# Reshaping a minibinder against GreA

The target was GreA from Olsenella, a bacterial transcription elongation factor.

Target sequence: MENVEPDVNIMSKASYKRLEERLAQLEDVERPKIVAEIQRAREHGDLSENSEYDAAREAQRQNESLISELRSQLANARIIEGNADAVSLDDEVELEDGAGERETITIVSTAEVDVLENRISNASPLGAALFNHSVGDTVSYVMPSGKRESVKIVSIKHRDQGDDRSL

Starting binder sequence: SKERYLRMFFYIPYDEEEDKERAARILKKLEESDGEDDEEIMKEFLKFAEKVLKKEKKKEKKKQ

Folding the sequences together gives this model.
């Protein structure tokens, strides 16, 4: 008897901690900042024509969506010691296809998806195939036409290693 | 390049069969194109992709 285990997120302890730290930053730093931006925009009086207010509300929606997704992934996490780091939210993933061509994509929340910038969610065919896999894995996905394609994971760069995050 | 354009079709979460069929039709146009129309075909795809992503964002709101 085989049961499908949806929503289990296998990750290293290091990856869990990185996601936990990002969640804390979104909740403790970004959320209050966005609330203040909304409050400043409201002081202009006319909210129906206030582009500053509209931008702040969009930022709020994006931040809350990301918080929700991170909470879900952390709540469903299964930490496995000794495992290589796996693809998770916010990772930059370098791929290689069968022809040897390489491309870098970033796994983001649905609110942050940007097709032209190669920012995809784990709900997409490519994103779903990559999620929870490690460097050296070959993953496959199904084209809209039904054709199956494969790529190899060459490298993973985690968000907390970004240079513009220096303290 | 055309290979990058083709890969972009895998960036979109296609939940509904109607959306999968629409994506397949646009993909076929791109595969059959000589390259002259590739940018216009991709504009059609990106408009379609925005609609699909908007539906996906709506589904995320329901989970809250």
């Amino acid at each position: 008897m085989e049961n499908v285990e949806p929503d289990v997120n296998i990750m290293s302890k290091a990856s869990y901690k990185r996601l936990e730290e990002r969640l804390a930053q979104l909740e403790d730093v970004e959320r209050p900042k966005i609330v203040a931006e909304i409050q400043r925009a409201r002081e202009h009086g006319d909210l129906s024509e206030n582009s500053e207010y509209d931008a702040a509300r969009e930022a709020q929606r994006q931040n809350e969506s990301l918080i929700s997704e991170l909470r879900s992934q952390l709540a469903n996490a299964r930490i496995i010691e000794g495992n290589a780091d796996a693809v998770s939210l916010d990772d930059e993933v370098e791929l290689e296809d069968g022809a040897g061509e390489r491309e870098t994509i970033t796994i983001v929340s649905t609110a942050e998806v940007d097709v032209l910038e190669n920012r995809i969610s784990n709900a997409s065919p490519l994103g779903a195939a990559l999620f929870n896999h490690s460097v050296g894995d070959t993953v496959s996905y199904v084209m809209p036409s039904g054709k199956r394609e494969s790529v190899k994971i060459v490298s993973i760069k985690h968000r907390d290693q970004g240079d513009d995050r220096s303290l | 390049s055309k290979e990058r354009y083709l890969r972009m079709f895998f960036y979109i979460p296609y939940d509904e069969e109607e959306d999968k069929e629409r994506a397949a039709r646009i993909l076929k146009k791109l595969e059959e194109s000589d390259g002259e129309d590739d940018e216009e075909i991709m504009k059609e795809f990106l408009k379609f992709a925005e609609k699909v992503l908007k539906k996906e964002k709506k589904k995320e709101k329901k989970k809250q």

The site on GreA included an acidic pair (D97 and E103), a largely nonpolar patch (V115, L116, I120 and L126), a stretch from Y141 to P144, and an edge formed by T110, A111 and V113. The 64-residue binder had three helices, and the first made most of the contacts.

All structures and outcomes here were computed from models of the interface, not measured. Each trial applied one or more swaps to the current lead, the best binder up to that point.

## Helix 1, its loop and the supporting helices

Trial 1 made I12L+A23Q+L53F. Binder I12 grazed target V115, S124 and P125, A23 had no stable contact, and L53 rested on target V113. Against the starting design, predicted binding was far weaker. The variant could not be placed reliably, so no contacts explained the loss.

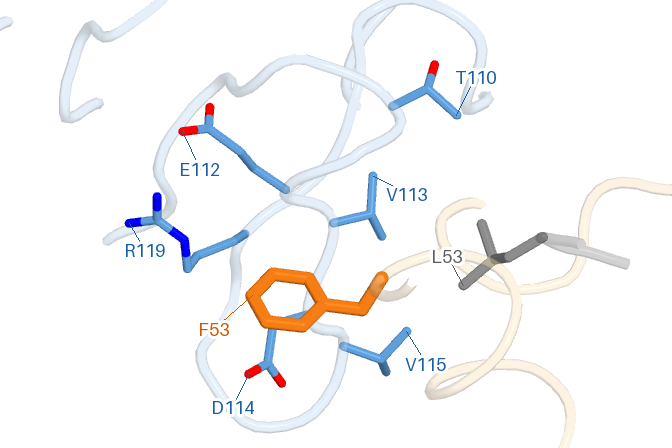
L53F near target V113 and V115, overlaid on the earlier pose, with the old side chain gray, the new one orange and target residues blue. Only one of the repeated predictions is pictured each time, with dashes for its possible hydrogen bonds; the text counts only contacts that most of the models share.

Trial 2 paired I12V+E31I, changing the lightly engaged I12 and a glutamate that brushed target M143. The variant's modelled binding underperformed the current lead. V12 kept the same faint contacts, I31 had no lasting partner, and binder E3 came near target D97, a possible source of repulsion.

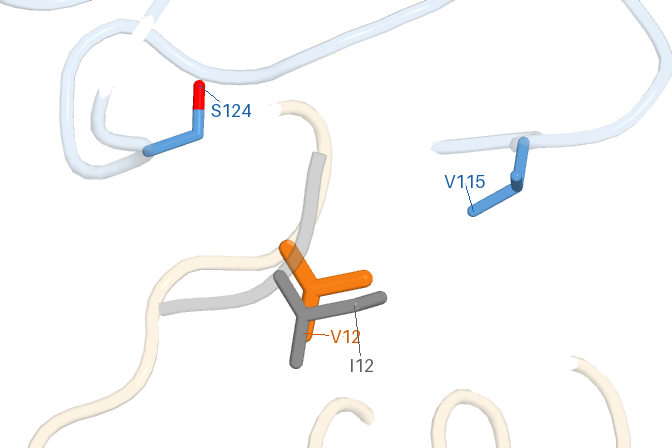
I12V beside target V115 and S124.

Trial 3 combined Y11F+I12V. Next to I12, binder Y11 hydrogen-bonded to target E103 and N118 while lying against V115, N118, I120 and L126. The pair was flagged as probably tighter in the prediction and became the current lead. F11 gave up the hydrogen bonds, kept the packing and added target I105, while V12 still only skimmed the surface. This mostly nonpolar pocket may have preferred a ring without a hydroxyl, although neither swap was tested alone.

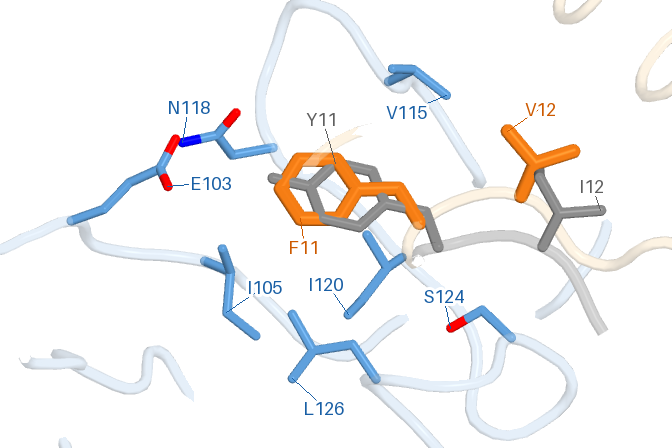
Y11F+I12V among target E103, I105, V115, N118, I120 and L126.

Trial 4 tried F10Y+K57P. Binder F10 lay against target P125, Y141, V142, M143 and E149, with a backbone hydrogen bond to L126, and K57 grazed target A111. The variant was dropped, with much worse predicted binding. Y10 kept the backbone bond but lost packing on P125 and V142, and P57 had no stable contact. Proline may have disrupted helix 3, or the added hydroxyl may have fitted poorly.

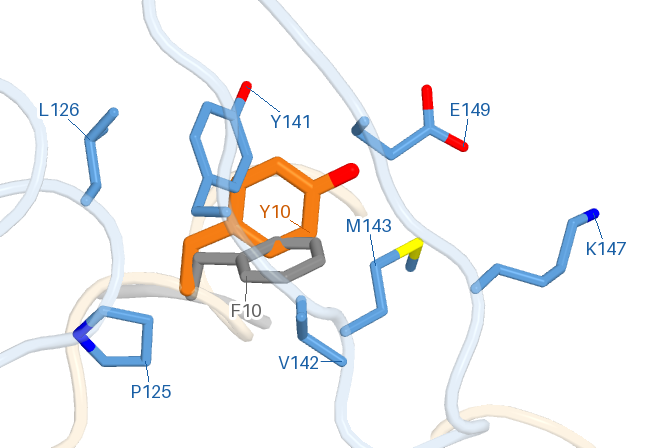
F10Y near target P125, L126, Y141 and M143.

## Around the acidic pair and the nonpolar patch

Trial 5 made R7E+F11Y+E56D. Binder R7 formed salt bridges with target D97 and E103, F11 occupied the nonpolar pocket, and E56 brushed target T110. Versus the current lead, computed binding was far weaker. E7 put a negative charge beside E103, and binder R4 also lost its bridge to that residue. Y11 packed as F11 had, and D56 hydrogen-bonded to T110, leaving the charge reversal as the likeliest cause.

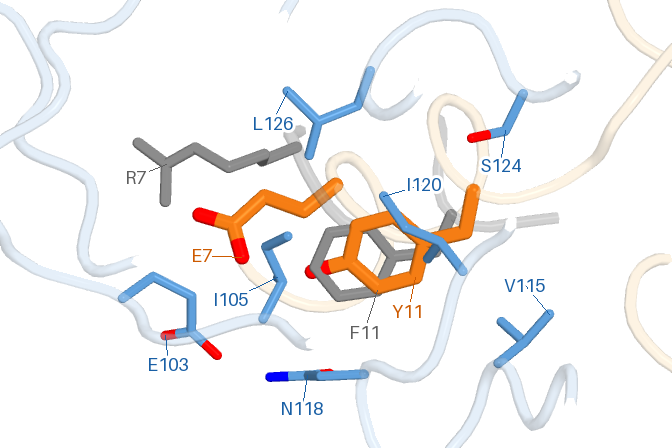
F11Y and R7E with target E103, I105, N118 and L126.

Trial 6 introduced E3K+F9W+Y14V. Binder E3 made slight contact with target D97, while F9 and Y14 had no consistent partner in this lead. The variant's predicted binding fell far short of the current lead, and no dependable binding pose emerged. Residues with little target contact may still have supported the binder's shape, but the cause stayed unresolved.

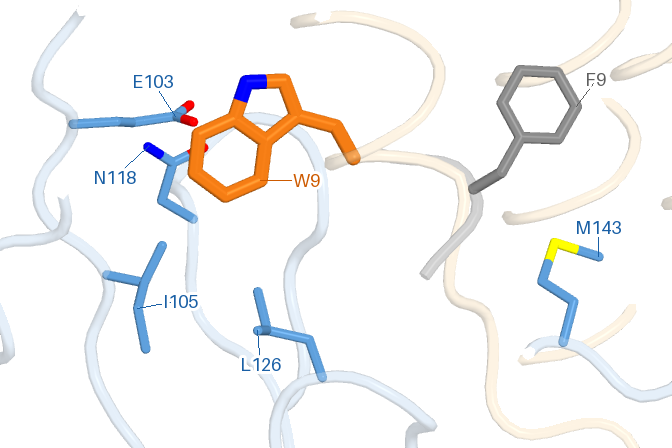
F9W overlaid on the earlier pose, with target E103, L126 and M143.

Trial 7 tested V12Q alone, where valine skimmed target V115, S124 and P125. It was flagged as probably far looser than the current lead in the model, and its placement was uncertain. A longer, polar side chain may have been hard to accommodate where the nonpolar isoleucine and valine had sat.

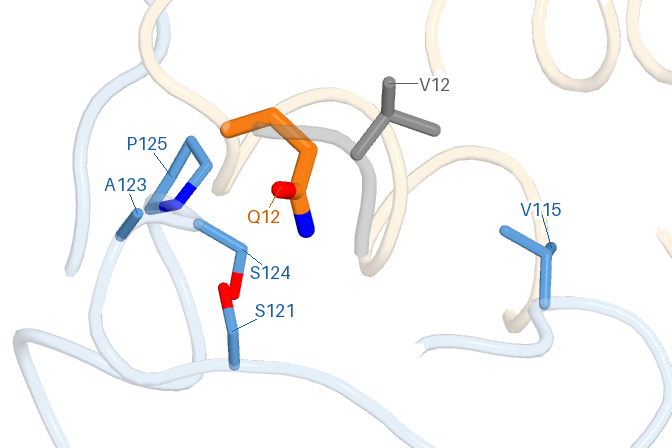
V12Q overlaid on the earlier pose, near target V115, S124 and P125.

Trial 8 combined R7H+F9Y+E31I. Binder R7 bridged the target's acidic pair, F9 had no regular contact, and E31 now grazed target K147. The variant was dropped because it was expected to bind far worse. No trustworthy pose was available to explain why, although histidine, shorter and mostly uncharged, would be a poor replacement for arginine in salt bridges.

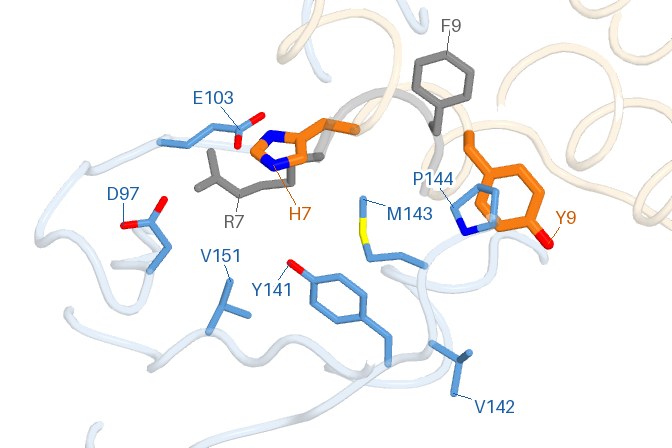
R7H and F9Y with target D97, E103, Y141 and M143.

Trial 9 paired R7Q+Q64E, changing the same bridging arginine and the binder's terminal glutamine, which had no stable partner. Compared with the current lead, predicted binding was weaker. Q7 hydrogen-bonded to target E103, and E64 to target S68. These bonds apparently did not make up for the lost attraction between opposite charges.

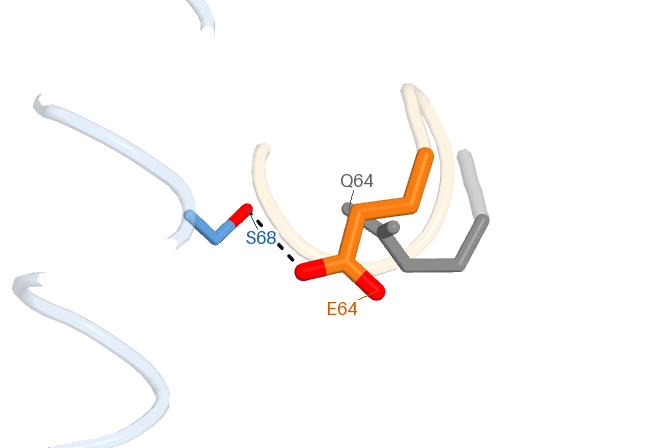
Q64E beside target S68, with the old binder overlaid on the new pose.

Trial 10 made F11Y+K57A. Binder F11 sat in its pocket, reaching target I105, and K57 lightly touched target A111. The variant's modelled binding underperformed the current lead. Y11 recovered its hydrogen bonds to target E103 and N118 but lost I105, and binder R4 lost its bonds to both E103 and N118. A57 settled against target T110 and A111. Together with trial 3, this suggested that phenylalanine suited the pocket better, even when tyrosine found hydrogen-bond partners.

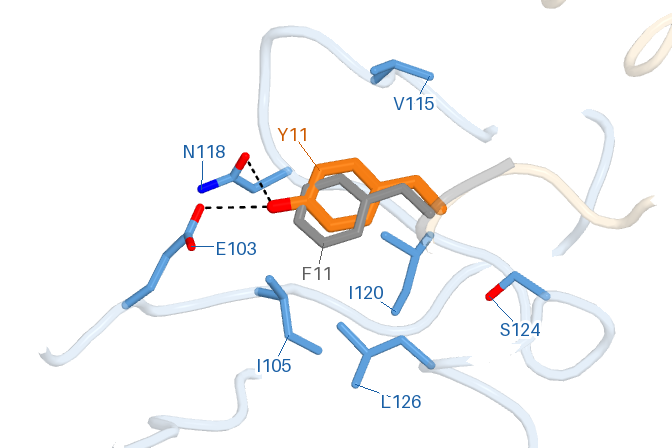
F11Y among target E103, I105, N118 and I120.

Trial 11 tried E3L+A23V. Binder E3 brushed target D97, and A23 had no persistent contact. The pair was flagged as probably much looser in predicted binding than the current lead. The model settled on no reliable arrangement, leaving the loss unexplained.

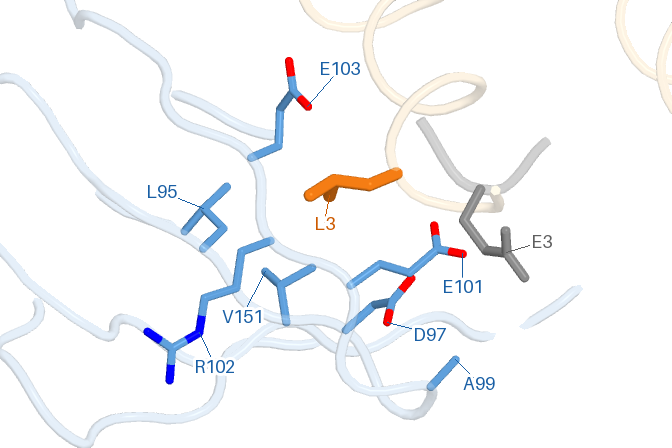
E3L near target D97, E101 and E103.

## The M143 stretch and the T110 edge

Trial 12 combined L27I+K57L+K61N. Binder L27 rested on target M143, K57 grazed target A111, and binder K61 lay near the similarly charged target R61. The variant was dropped for worse predicted binding. Yet I27 added target P144, L57 packed against T110 and A111, and N61 removed the like-charge pairing. Binder R4 lost its hydrogen bond to target N118, but the contacts gave no clear explanation.

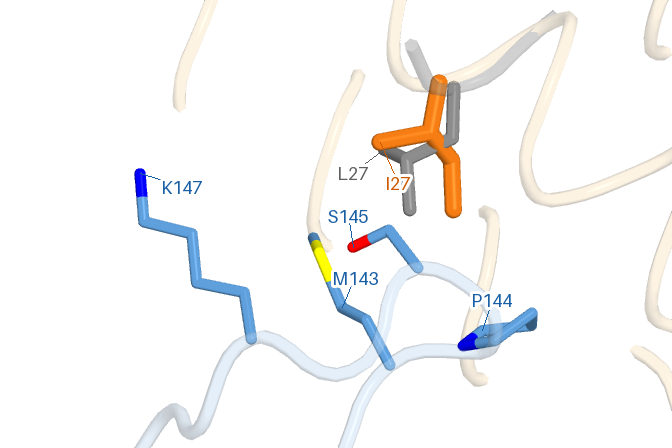
L27I beside target M143 and P144.

Trial 13 tested F10A alone, removing the ring that lay across target P125, Y141, V142, M143 and E149. Against the current lead, computed binding was stronger, and the swap was carried forward. A10 retained the backbone bond to target L126 and packing on Y141, while binder F9 gained contact with target P144. The small side chain may have let the neighboring surfaces fit together better than a bulky ring allowed.

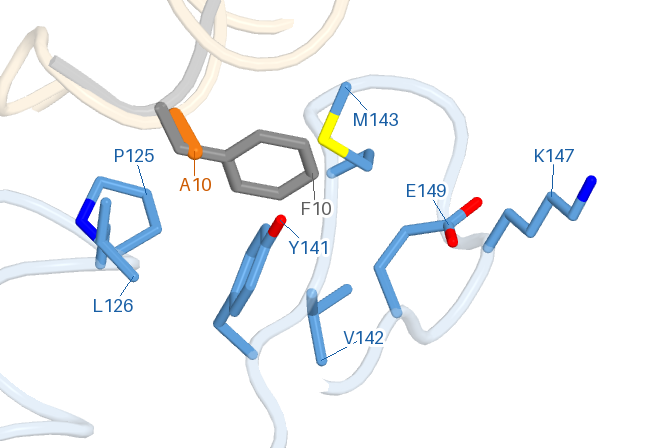
F10A near target L126, Y141 and M143.

Trial 14 made L6I, at a leucine in marginal contact with target M143. The variant's predicted binding paralleled the current lead, so L6 stayed. I6 touched M143 just as faintly, consistent with a peripheral position that tolerated either shape.

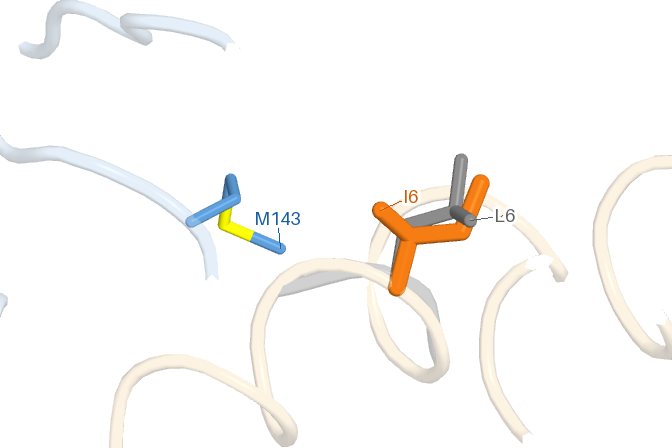
L6I beside target M143.

Trial 15 introduced K20I+L53I+K57A, at residues resting on target P144, V113 and A111, respectively. The set was flagged as probably tighter in the model and became the current lead. I20 and I53 kept those partners, while A57 covered both T110 and A111. Binder P13 and E60 gained packing and a hydrogen bond, respectively, at target T110, and binder Y14 reached target P125. A closer fit along this edge may have helped, but no single swap could be credited.

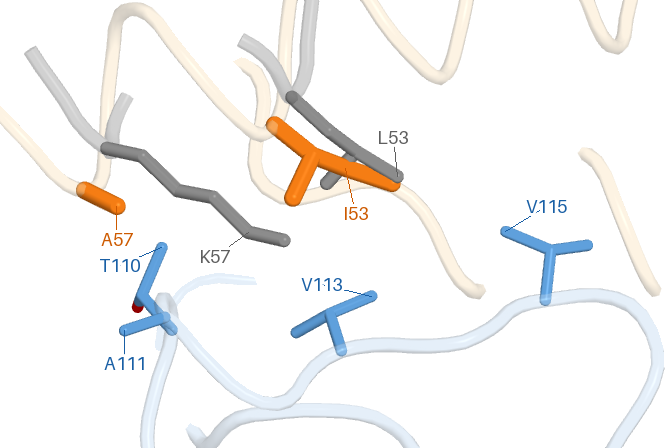
K57A and L53I with target T110, A111 and V113.

## Contacts around P125 and V115

Trial 16 combined F9Y+Y14H+E56M. Binder F9 lay on target P144, Y14 on P125 and P144, and E56 brushed target T110. The variant was dropped, with far worse expected binding. Y9 spread onto target P125 and M143, H14 left P144 and formed a backbone bond with target A123, and M56 made only faint contacts. Binder P13 lost target T110 and binder L46 lost target V115, suggesting that local gains had disturbed the wider fit.

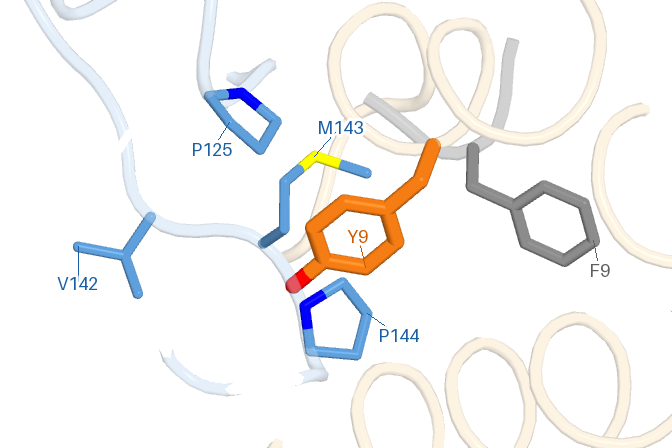
F9Y near target P125, M143 and P144, with the old binder overlaid on the new pose.

Trial 17 paired M8W+Y14I. Binder M8 rested on target V115, and Y14 on target P125 and P144. Versus the current lead, predicted binding was far weaker. W8 added target L116, but I14 held neither proline, and binder P13 and I20 lost target T110 and P144, respectively. Aromatic rings often pack well against proline, so losing Y14 may have mattered, as may the bulk of tryptophan.

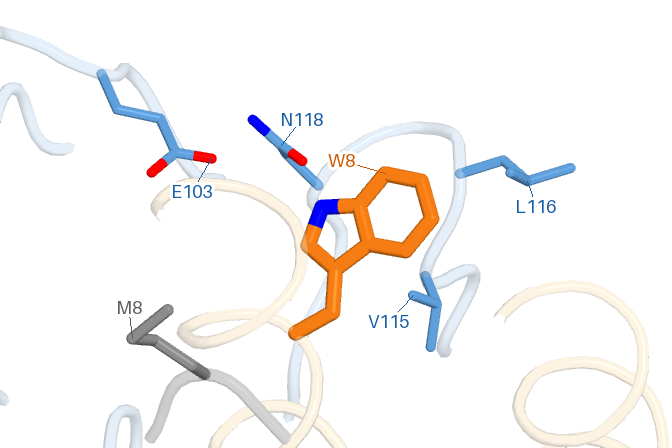
M8W beside target V115 and L116.

Trial 18 tested I53M alone, where isoleucine sat against target V113. The variant's modelled binding underperformed the current lead. M53 also reached target V115, but binder L46 lost that contact, and binder P13 and A57 lost their packing on target T110. The longer side chain may have shifted helix 3 out of position.

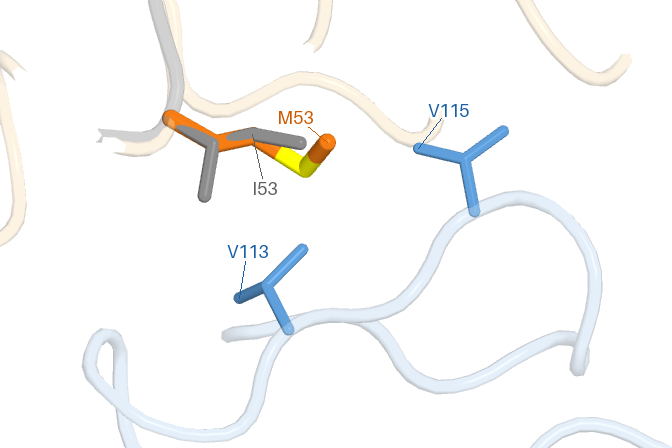
I53M near target V113 and V115, with the old binder overlaid on the new pose.

## What the GreA surface asked of a binder

The best design was the lead from trial 15, carrying F10A+Y11F+I12V+K20I+L53I+K57A. Its predicted binding was far better than the starting design's, and its interface was modelled with confidence.

Final binder sequence: SKERYLRMFAFVPYDEEEDIERAARILKKLEESDGEDDEEIMKEFLKFAEKVIKKEAKKEKKKQ

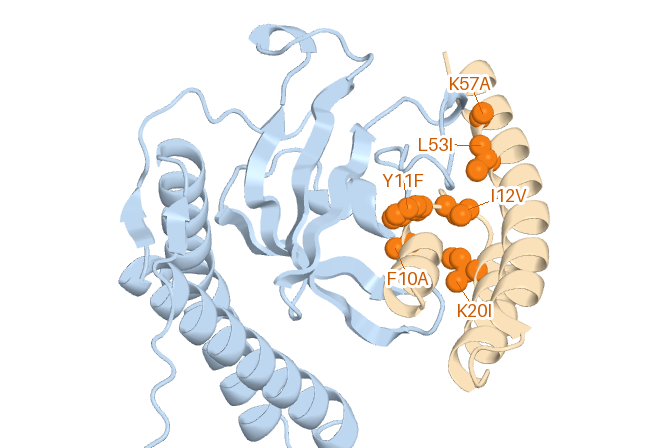
The final complex, with the target pale blue, the binder pale orange and side chains that differ from the start as orange spheres.

The predictions favored an interface carried by helix 1. Arginines at binder positions 4 and 7 met the target's acidic pair, and phenylalanine at 11 occupied the nonpolar patch, flanked by binder M8 and L46. Position 10 did best with alanine, which kept the backbone bond to target L126 without a ring.

Around that center, they favored binder F9, Y14, I20 and L27 against the target surface formed by P125, M143 and P144. At the other edge, binder I53 rested on target V113, while P13, A57 and E60 gathered around target T110. Several of these choices were supported only in combination.

The predictions argued against glutamine at binder position 12 and methionine at 53. Less directly, they disfavored losing the positive charge at 7, restoring tyrosine at 11, replacing Y14 or putting proline in helix 3. Extra contacts at one position often came with losses elsewhere, so the favored side chains were those that preserved the fit of the whole interface.